# Editing a nanobody against a GTP cyclohydrolase 1 type 2 homolog

The target, a GTP cyclohydrolase 1 type 2 homolog from Bacillota: MKITSILNYLDTIAPLDKCVQQDNIGLIIKGKENIARVAVCLDLTKEAAEYSILSKADLLITHHPVIYEPLYKIESDELIAVISNSIGVICLHTNYDTARLNDVLAQKCFISNTQEIFYENGISLGRTGITEKMSFYDYINKVKTNLDIDKVKITGKIPNKVSKVAVCTGSSGSFADSIKSLDADVFITGELKYDVIKSIAFKGPVIVELGHYESEECFIDDIASLLNEEFPSLDVLKFKKRISSYI

The starting nanobody: EVQLQASGGGLVQAGGSLRLSCAASGSTSNIPSMAWYRQSPGKERELVAKSLGNWLYYADSVKGRFTISNDAAKNTVDLQMNSLKPEDTAVYYCNAILLDLIPGEADFEYVWGQGTQVTVSS

Folding the sequences together gives this model.
Amino acid sequence: MKITSILNYLDTIAPLDKCVQQDNIGLIIKGKENIARVAVCLDLTKEAAEYSILSKADLLITHHPVIYEPLYKIESDELIAVISNSIGVICLHTNYDTARLNDVLAQKCFISNTQEIFYENGISLGRTGITEKMSFYDYINKVKTNLDIDKVKITGKIPNKVSKVAVCTGSSGSFADSIKSLDADVFITGELKYDVIKSIAFKGPVIVELGHYESEECFIDDIASLLNEEFPSLDVLKFKKRISSYI
Amino acid sequence: EVQLQASGGGLVQAGGSLRLSCAASGSTSNIPSMAWYRQSPGKERELVAKSLGNWLYYADSVKGRFTISNDAAKNTVDLQMNSLKPEDTAVYYCNAILLDLIPGEADFEYVWGQGTQVTVSS
């Protein structure tokens, strides 16, 4: 499979020009032109690079940028390792958040009739909608089971019943003012810094933090499924490893 | 089961050379990652050199003096140590990373060899 065919497909499902300002996405590291095996993960970590090399992947697809700022020096072991093994790297970041990821998270959270919320640079980074009416604890346990999450962080006044739910993958702190005014019972996100939590606690929906990685892990299955459907001859591998644990 | 055997240690004068070998046995075909670690008395084990596919890593303290290489004739991964210094005195261990390709989850298994003593006299 040619890398250009994969890039063109990815651009159709998550247009690269539909992203936040200065988002470093698309083909970031040029590698092999002919692709038989793809690895998918959230981040280019040391372990993700090792996985890609040991599994003999030709291409790595990440959700988070592998180069955030222009580099004068390439000193990252992970970058050097993938470059040295001719492994290309494609990043699908906020273009994927707006095109698919928040819809996927919403579906995993049992949210239907979704509408776009939280705009940046003309693109939506969140979804709001409705779920079957149930108790807060029953709802959250259903979500935790479906996402395979052991613990979540809850801030604010816990509602008796839940039916309106909003989601935003990853870090949603830039939308603090919008979170306060949400017409929702529950807001589900990856993470918020303490200063943001302090400023919005008890002023809008109850806030449920899944963890940054945990809120975006569904990226891996979604991309792998799409690639397997479009390119049946492609061998698509998934690298899932949560960096943090709770005791 | 993969087993590693490190050899080639010994006593050498400062400025001298040694070649360490790590032989792998068991289901060893195509082990893409081998590493050399060392542990000096009273210190933690440190990574010295690593081969990961086409990528070679060296700790700053050994860069330019040590070379990791594959010896296909002997089915070993070797560490050539040149211009040895007294601070290179340590027990040297080889390590391999085994990858279990389980759909939806990666699992690494580390296999360690027995150590080999390197002593560099001043």

The site is mostly helical, taking in the target's Lys46 to Ser55 and Asp77 to Asn85, with strand residues such as Arg37, Leu237 and Lys238 nearby. Nanobody numbering is sequential along the chain.

All structures here are models, and every verdict on binding is a prediction drawn from them, not a measurement. Each mutant is made from the reference, the best design so far, and compared with it.

## p.Ala106Phe

If p.Ala106Phe is made, binding is likely to be comparable. In CDR3, alanine lies against target Tyr51 and Phe239, whereas phenylalanine keeps only Tyr51. The ring finds no new partner, and the starting design remains the reference.

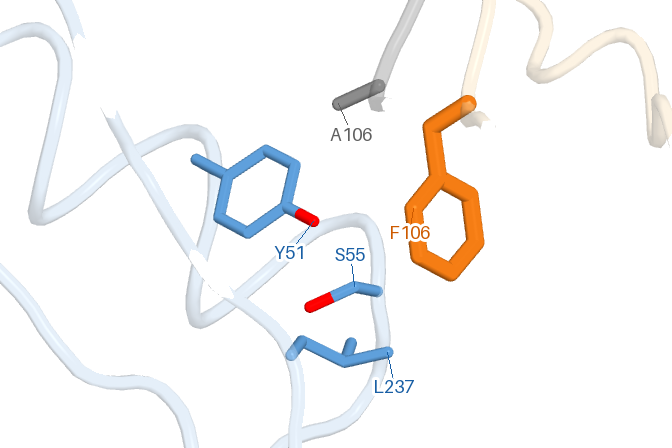
Close-up of p.Ala106Phe near Tyr51, Ser55 and Leu237, with the old binder laid onto the new pose, the old side chain gray, the new one orange and target residues blue. Only one of the repeated predictions is pictured each time, with dashes for its possible hydrogen bonds; only those that persist from model to model count as bonds in the text.

## p.Leu52Arg

The prediction for p.Leu52Arg is unfavorable. This CDR2 leucine nestles against target Glu50, Ile53 and Leu54, and its backbone hydrogen-bonds to target Asn85. With arginine the model cannot place the binder reliably, probably because a long, charged side chain suits this largely nonpolar patch poorly.

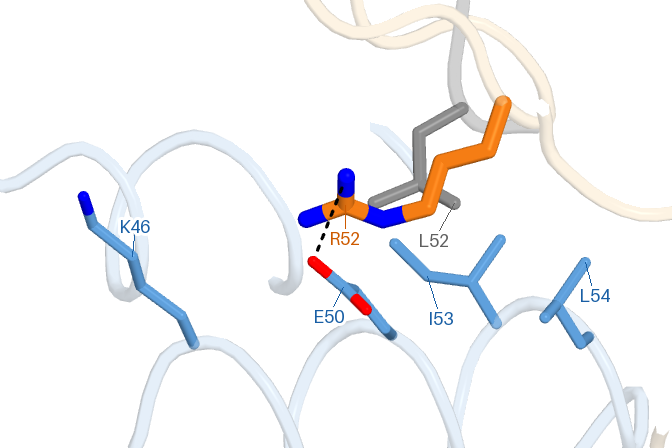
p.Leu52Arg with target Lys46, Glu50, Ile53 and Leu54.

## p.Gly53Phe

When p.Gly53Phe is modeled, the complex is destabilized. The CDR2 glycine only grazes target Ile53 and Asn85. The mutant has no dependable binding mode, so there are no new contacts to explain the loss.

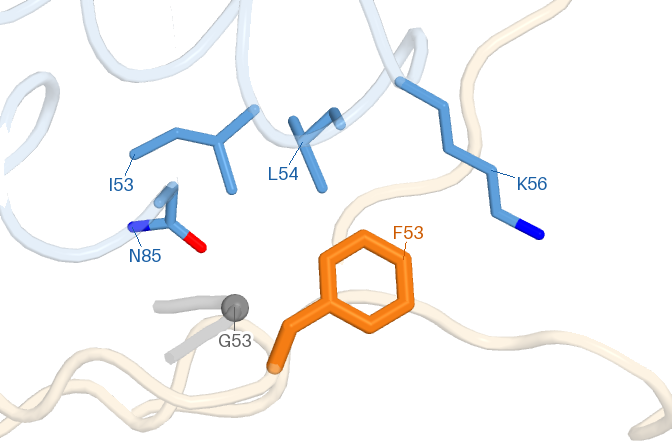
p.Gly53Phe with target Ile53, Leu54, Lys56 and Asn85.

## p.Gly53Asn

Binding-wise, the p.Gly53Asn mutant is predicted to be essentially unchanged. Asparagine rests against target Ile53 and hydrogen-bonds to target Asn85, but binder Leu52 loses its backbone bond to that same residue. This looks like an exchange with no net gain, despite added contacts elsewhere, and glycine stays.

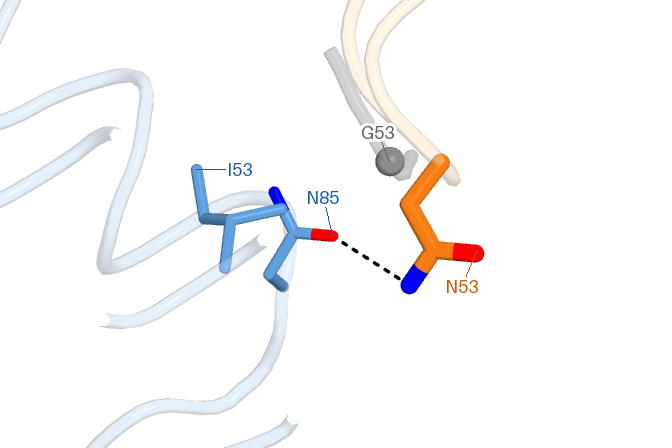
p.Gly53Asn with target Ile53 and Asn85.

## p.Leu52Glu + p.Tyr57Ala + p.Phe108Pro

Together, p.Leu52Glu + p.Tyr57Ala + p.Phe108Pro render the binder less potent in the prediction, and its placement becomes uncertain. Tyr57 in CDR2 only brushes target Asp77, but Leu52 and CDR3's Phe108 both lie on the helix carrying target Glu50. Losing their nonpolar surface and adding an acid near Glu50 could both hurt, though the edits cannot be separated.

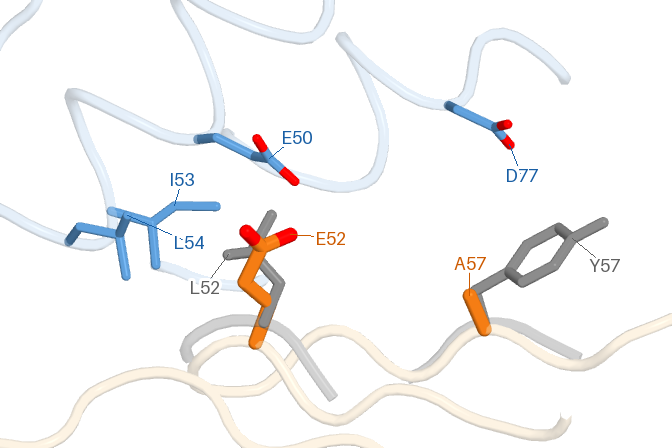
p.Leu52Glu and p.Tyr57Ala with target Glu50, Ile53, Leu54 and Asp77.

## p.Gly53Tyr

Built from the reference, the p.Gly53Tyr mutant is predicted to bind about as well. The ring reaches target Ile53, Leu54 and Lys56, and the backbone of binder Gly104 gains a hydrogen bond to target Asp235. Against that, binder Leu52 and Asn54 lose their backbone bonds to target Asn85. Gains and losses seem to cancel, and the edit is not kept.

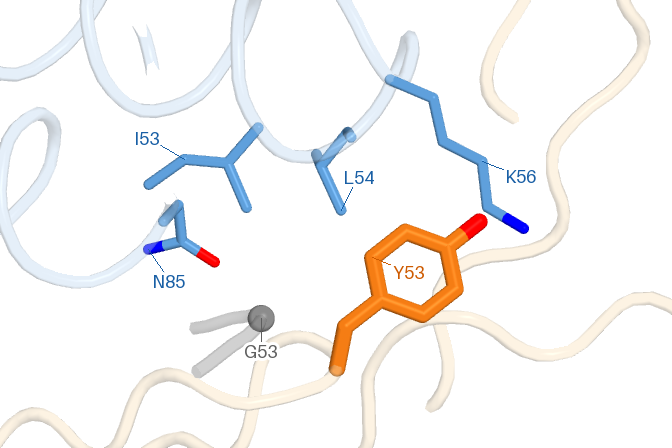
p.Gly53Tyr with target Ile53, Leu54, Lys56 and Asn85.

## p.Phe108Ala

If p.Phe108Ala is made, binding is likely to be poorer. The phenylalanine ring covers target Glu47, Glu50 and Tyr51, and without it the model finds no convincing arrangement. A methyl group presumably cannot replace that broad contact with the helix.

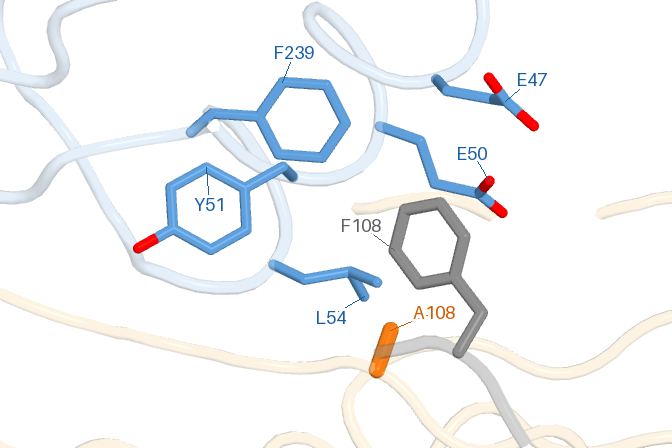
p.Phe108Ala with target Glu47, Glu50, Tyr51, Leu54 and Phe239.

## p.Asn54Arg

For p.Asn54Arg, the computed effect is unfavorable. This CDR2 asparagine hydrogen-bonds to target Asn85 through its backbone, which arginine could in principle do too, yet the mutant's position is poorly defined. A compact residue may suit the loop better, but the contacts do not settle it.

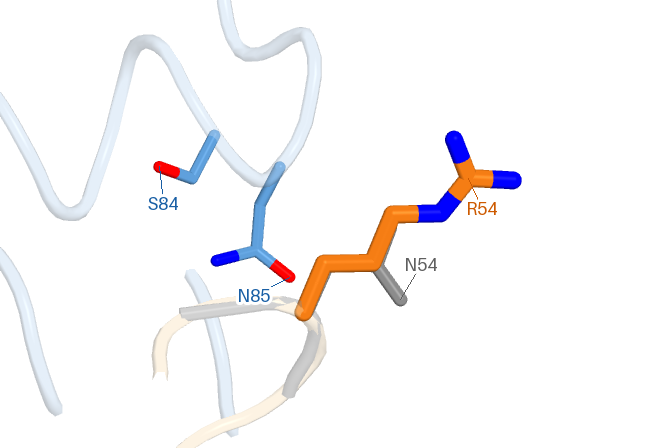
p.Asn54Arg with target Ser84 and Asn85.

## p.Gly53Leu

Modeling p.Gly53Leu destabilizes the complex and leaves no trustworthy pose beside target Ile53 and Asn85. Size alone cannot be the reason, since tyrosine is tolerated. Both tolerated replacements have a polar group, which leucine and phenylalanine lack, so this spot may disfavor purely nonpolar bulk.

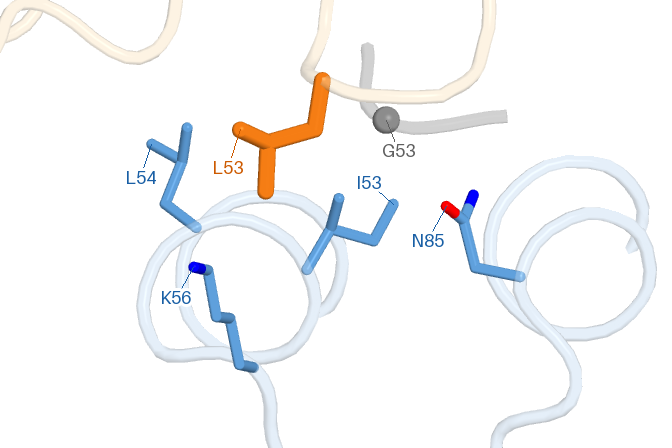
p.Gly53Leu with target Ile53, Leu54, Lys56 and Asn85.

## p.Glu105Asn

In predicted binding, the p.Glu105Asn mutant is improved, and it becomes the reference. The CDR3 glutamate makes only glancing contact with target Lys238 and Lys240, and asparagine has no persistent partner at all. The contacts do not explain this gain.

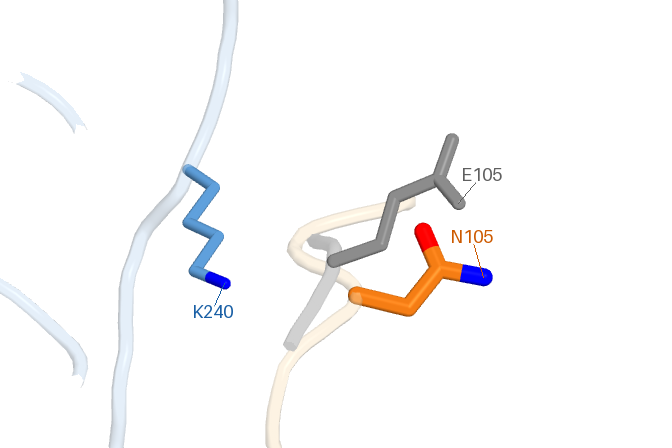
p.Glu105Asn with target Lys240.

## p.Trp55Tyr + p.Tyr57Asp + p.Asp107Leu

The combination p.Trp55Tyr + p.Tyr57Asp + p.Asp107Leu renders the binder far more potent in the prediction, and all three edits pass into the reference. In CDR2, Trp55 lies across target Asp77, Ile80, Ala81 and Ser84. Tyrosine keeps the Ile80 and Ala81 contacts and hydrogen-bonds to Asp77, suiting a surface that is part nonpolar, part acidic. Binder position 57, previously without a stable partner, now forms a salt bridge with target Lys46, although it also sits near the like-charged target Glu50. Position 107 in CDR3 makes no lasting contact before or after.

The binder also shifts, so that its Leu101 meets target Arg37 and Leu237, and its Lys50 no longer sits close to the positive target Lys46. Better charge pairing plausibly contributes, but no single edit can take the credit.

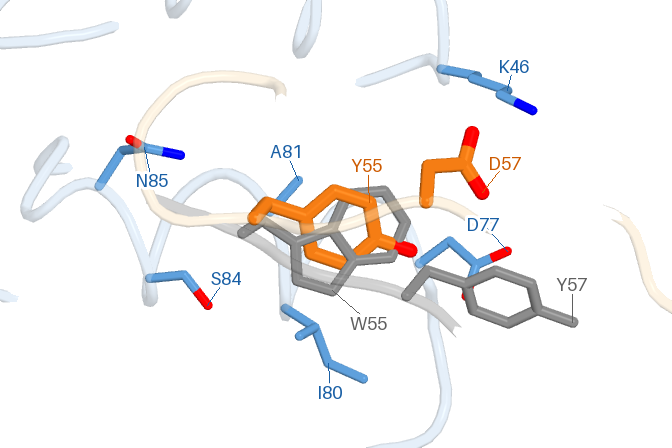
p.Trp55Tyr and p.Tyr57Asp with target Lys46, Asp77, Ile80, Ala81, Ser84 and Asn85.

## p.Gly104Asn

Made from this reference, the p.Gly104Asn mutant is predicted to be a much weaker binder. The CDR3 glycine forms a backbone-to-backbone hydrogen bond with target Lys238. Asparagine still bonds to Lys238, but the binder moves: its Leu101 leaves target Arg37 and Leu237, its Lys50 approaches target Lys46, and its Asp57 trades a like-charged neighbor, target Glu50, for another, Asp77. Glycine probably allows a close backbone fit that a side chain disturbs, and it stays.

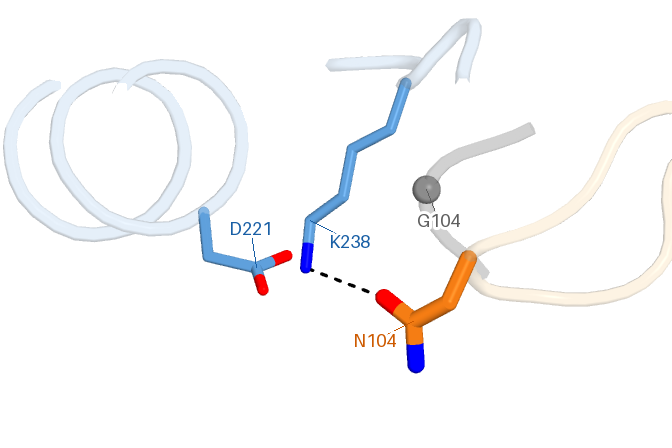
p.Gly104Asn with target Asp221 and Lys238, the old binder laid onto the new pose.

## p.Asn54Ser + p.Tyr55Ser + p.Ala106Trp

If p.Asn54Ser + p.Tyr55Ser + p.Ala106Trp are made, binding is likely to be far poorer. Both serines bond to target Asn85, but position 54 gives up its hydrogen bond and packing with target Ser84, and position 55 loses target Asp77, Ile80 and Ala81. Tryptophan reaches target Phe239, Lys240 and Lys241, while alanine's backbone bond to target Tyr51 disappears, as does the pairing of binder Gly104 with target Lys238. The new contacts apparently cannot make up for these losses, though the blame cannot be apportioned.

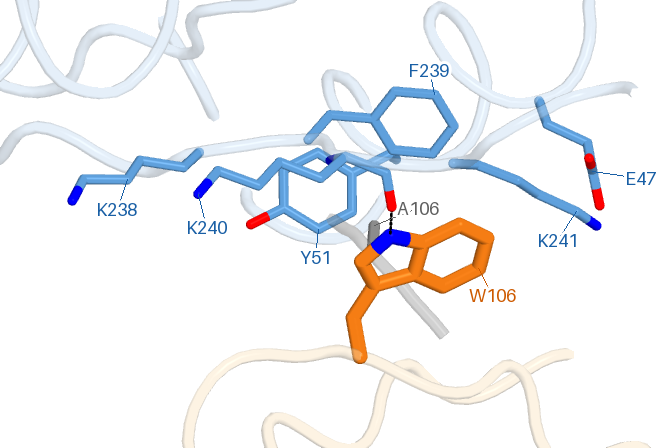
p.Ala106Trp with target Glu47, Tyr51 and Lys238 to Lys241, the old binder laid onto the new pose.

## p.Pro32Val

The prediction for p.Pro32Val is favorable, and valine joins the reference. Both residues sit against target Leu54 from CDR1, so the contacts offer no explanation. Valine may fit the leucine more snugly, or relieve the constraint that proline puts on the loop.

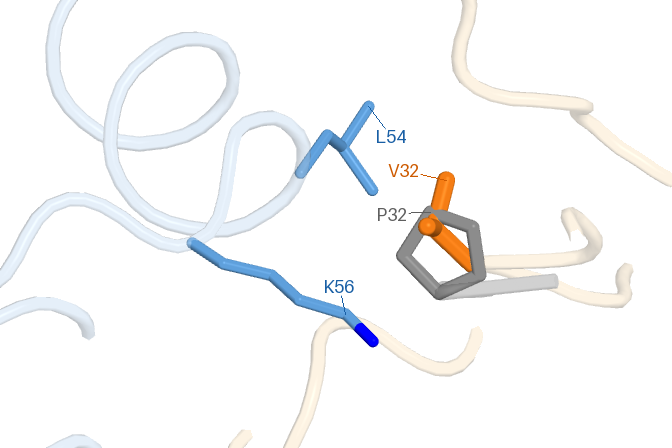
p.Pro32Val with target Leu54 and Lys56.

## p.Leu99Tyr

When p.Leu99Tyr is modeled, the complex is destabilized. Leucine and tyrosine both contact target Ser55 from CDR3, so the larger ring gains no partner. It may fit this end of the helix less well, but the contacts leave the cause open.

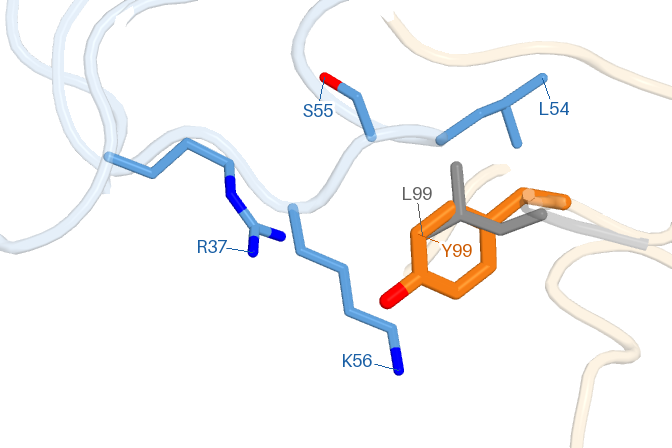
p.Leu99Tyr with target Arg37, Leu54, Ser55 and Lys56.

## p.Asn105Arg

As for binding, the p.Asn105Arg mutant is expected to be about unchanged. In the current reference, Asn105 hydrogen-bonds to target Tyr51, while arginine only skims target Tyr51, Leu237 and Lys238. That bond therefore seems dispensable, but arginine offers no advantage and is not kept.

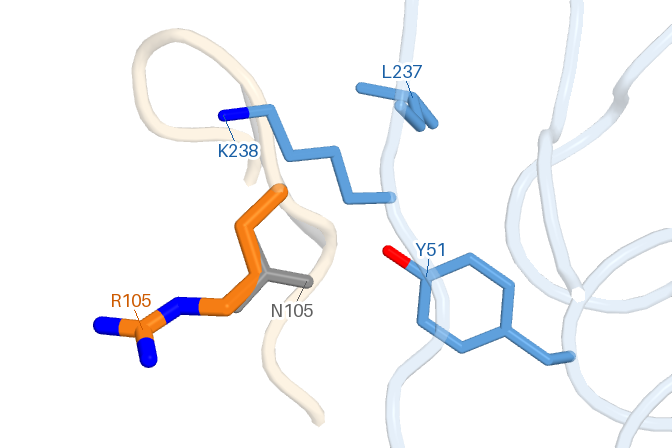
p.Asn105Arg with target Tyr51, Leu237 and Lys238.

## p.Gly53Tyr + p.Tyr55Asn + p.Leu101Phe

The set p.Gly53Tyr + p.Tyr55Asn + p.Leu101Phe renders the binder much less potent in the prediction. Binder Tyr53 contacts target Ile53 and Lys56, and binder Leu52 again loses its backbone bond to target Asn85. Phe101 keeps leucine's partners, while Asn55 retains target Ala81 but loses Asp77 and Ile80. Position 55 is a natural suspect, since p.Gly53Tyr alone is neutral in the starting design, but it is not isolated here.

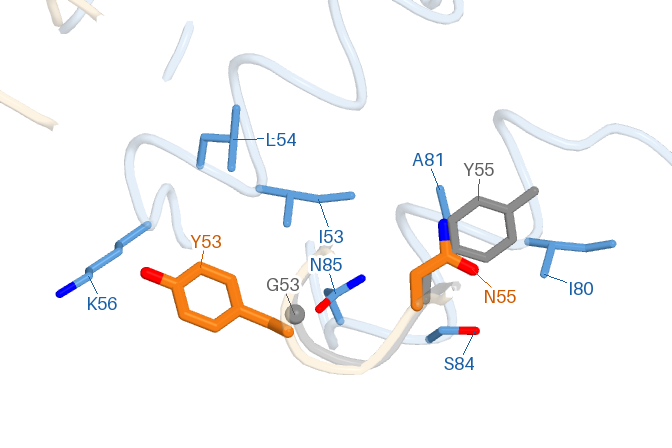
p.Tyr55Asn and p.Gly53Tyr with target Ile53, Leu54, Lys56, Ile80, Ala81, Ser84 and Asn85.

## The final design

The best design carries p.Pro32Val + p.Trp55Tyr + p.Tyr57Asp + p.Glu105Asn + p.Asp107Leu. It is predicted to bind far better than the start, with a confidently modeled interface.

Its sequence: EVQLQASGGGLVQAGGSLRLSCAASGSTSNIVSMAWYRQSPGKERELVAKSLGNYLDYADSVKGRFTISNDAAKNTVDLQMNSLKPEDTAVYYCNAILLDLIPGNALFEYVWGQGTQVTVSS

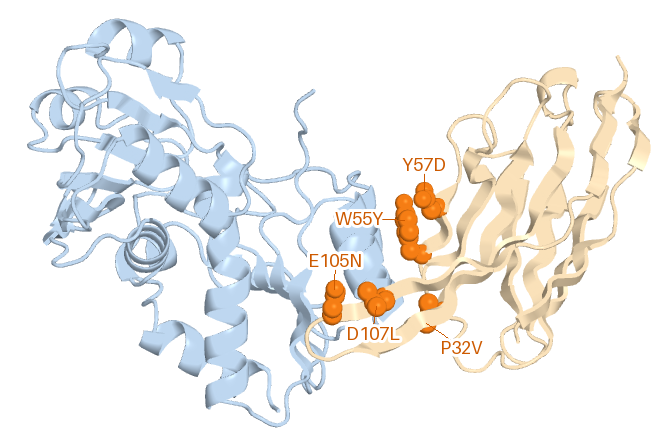
The whole final complex, with the target pale blue, the binder pale orange and side chains that differ from the start as orange spheres.

## What this target wants

The predictions favor nonpolar cover for the helix bearing target Tyr51, Ile53, Leu54 and Ser55, supplied by the binder's Val32, Leu52, Ile97, Leu99, Ala106 and Phe108. Beside it they favor complementary charges, with binder Lys50 paired to target Glu50 and binder Asp57 to target Lys46.

On the other helix, the favored design has a tyrosine at binder position 55, covering target Ile80 and Ala81 while bonding to Asp77, and a compact asparagine at 54, bonding to target Ser84 and Asn85. At the strands, it has binder Leu101 against target Arg37 and Leu237, and Gly104 pairing with the backbone of target Lys238. Binder position 105 does better as asparagine than glutamate, and also accepts arginine.

The predictions argue against arginine at binder positions 52 or 54, leucine or phenylalanine at 53, tyrosine at 99, asparagine at 104 and alanine at 108. Small polar residues at 55 are suspect too, though seen only in combinations. Extra contacts alone are a poor guide, especially when they come at the cost of existing backbone hydrogen bonds.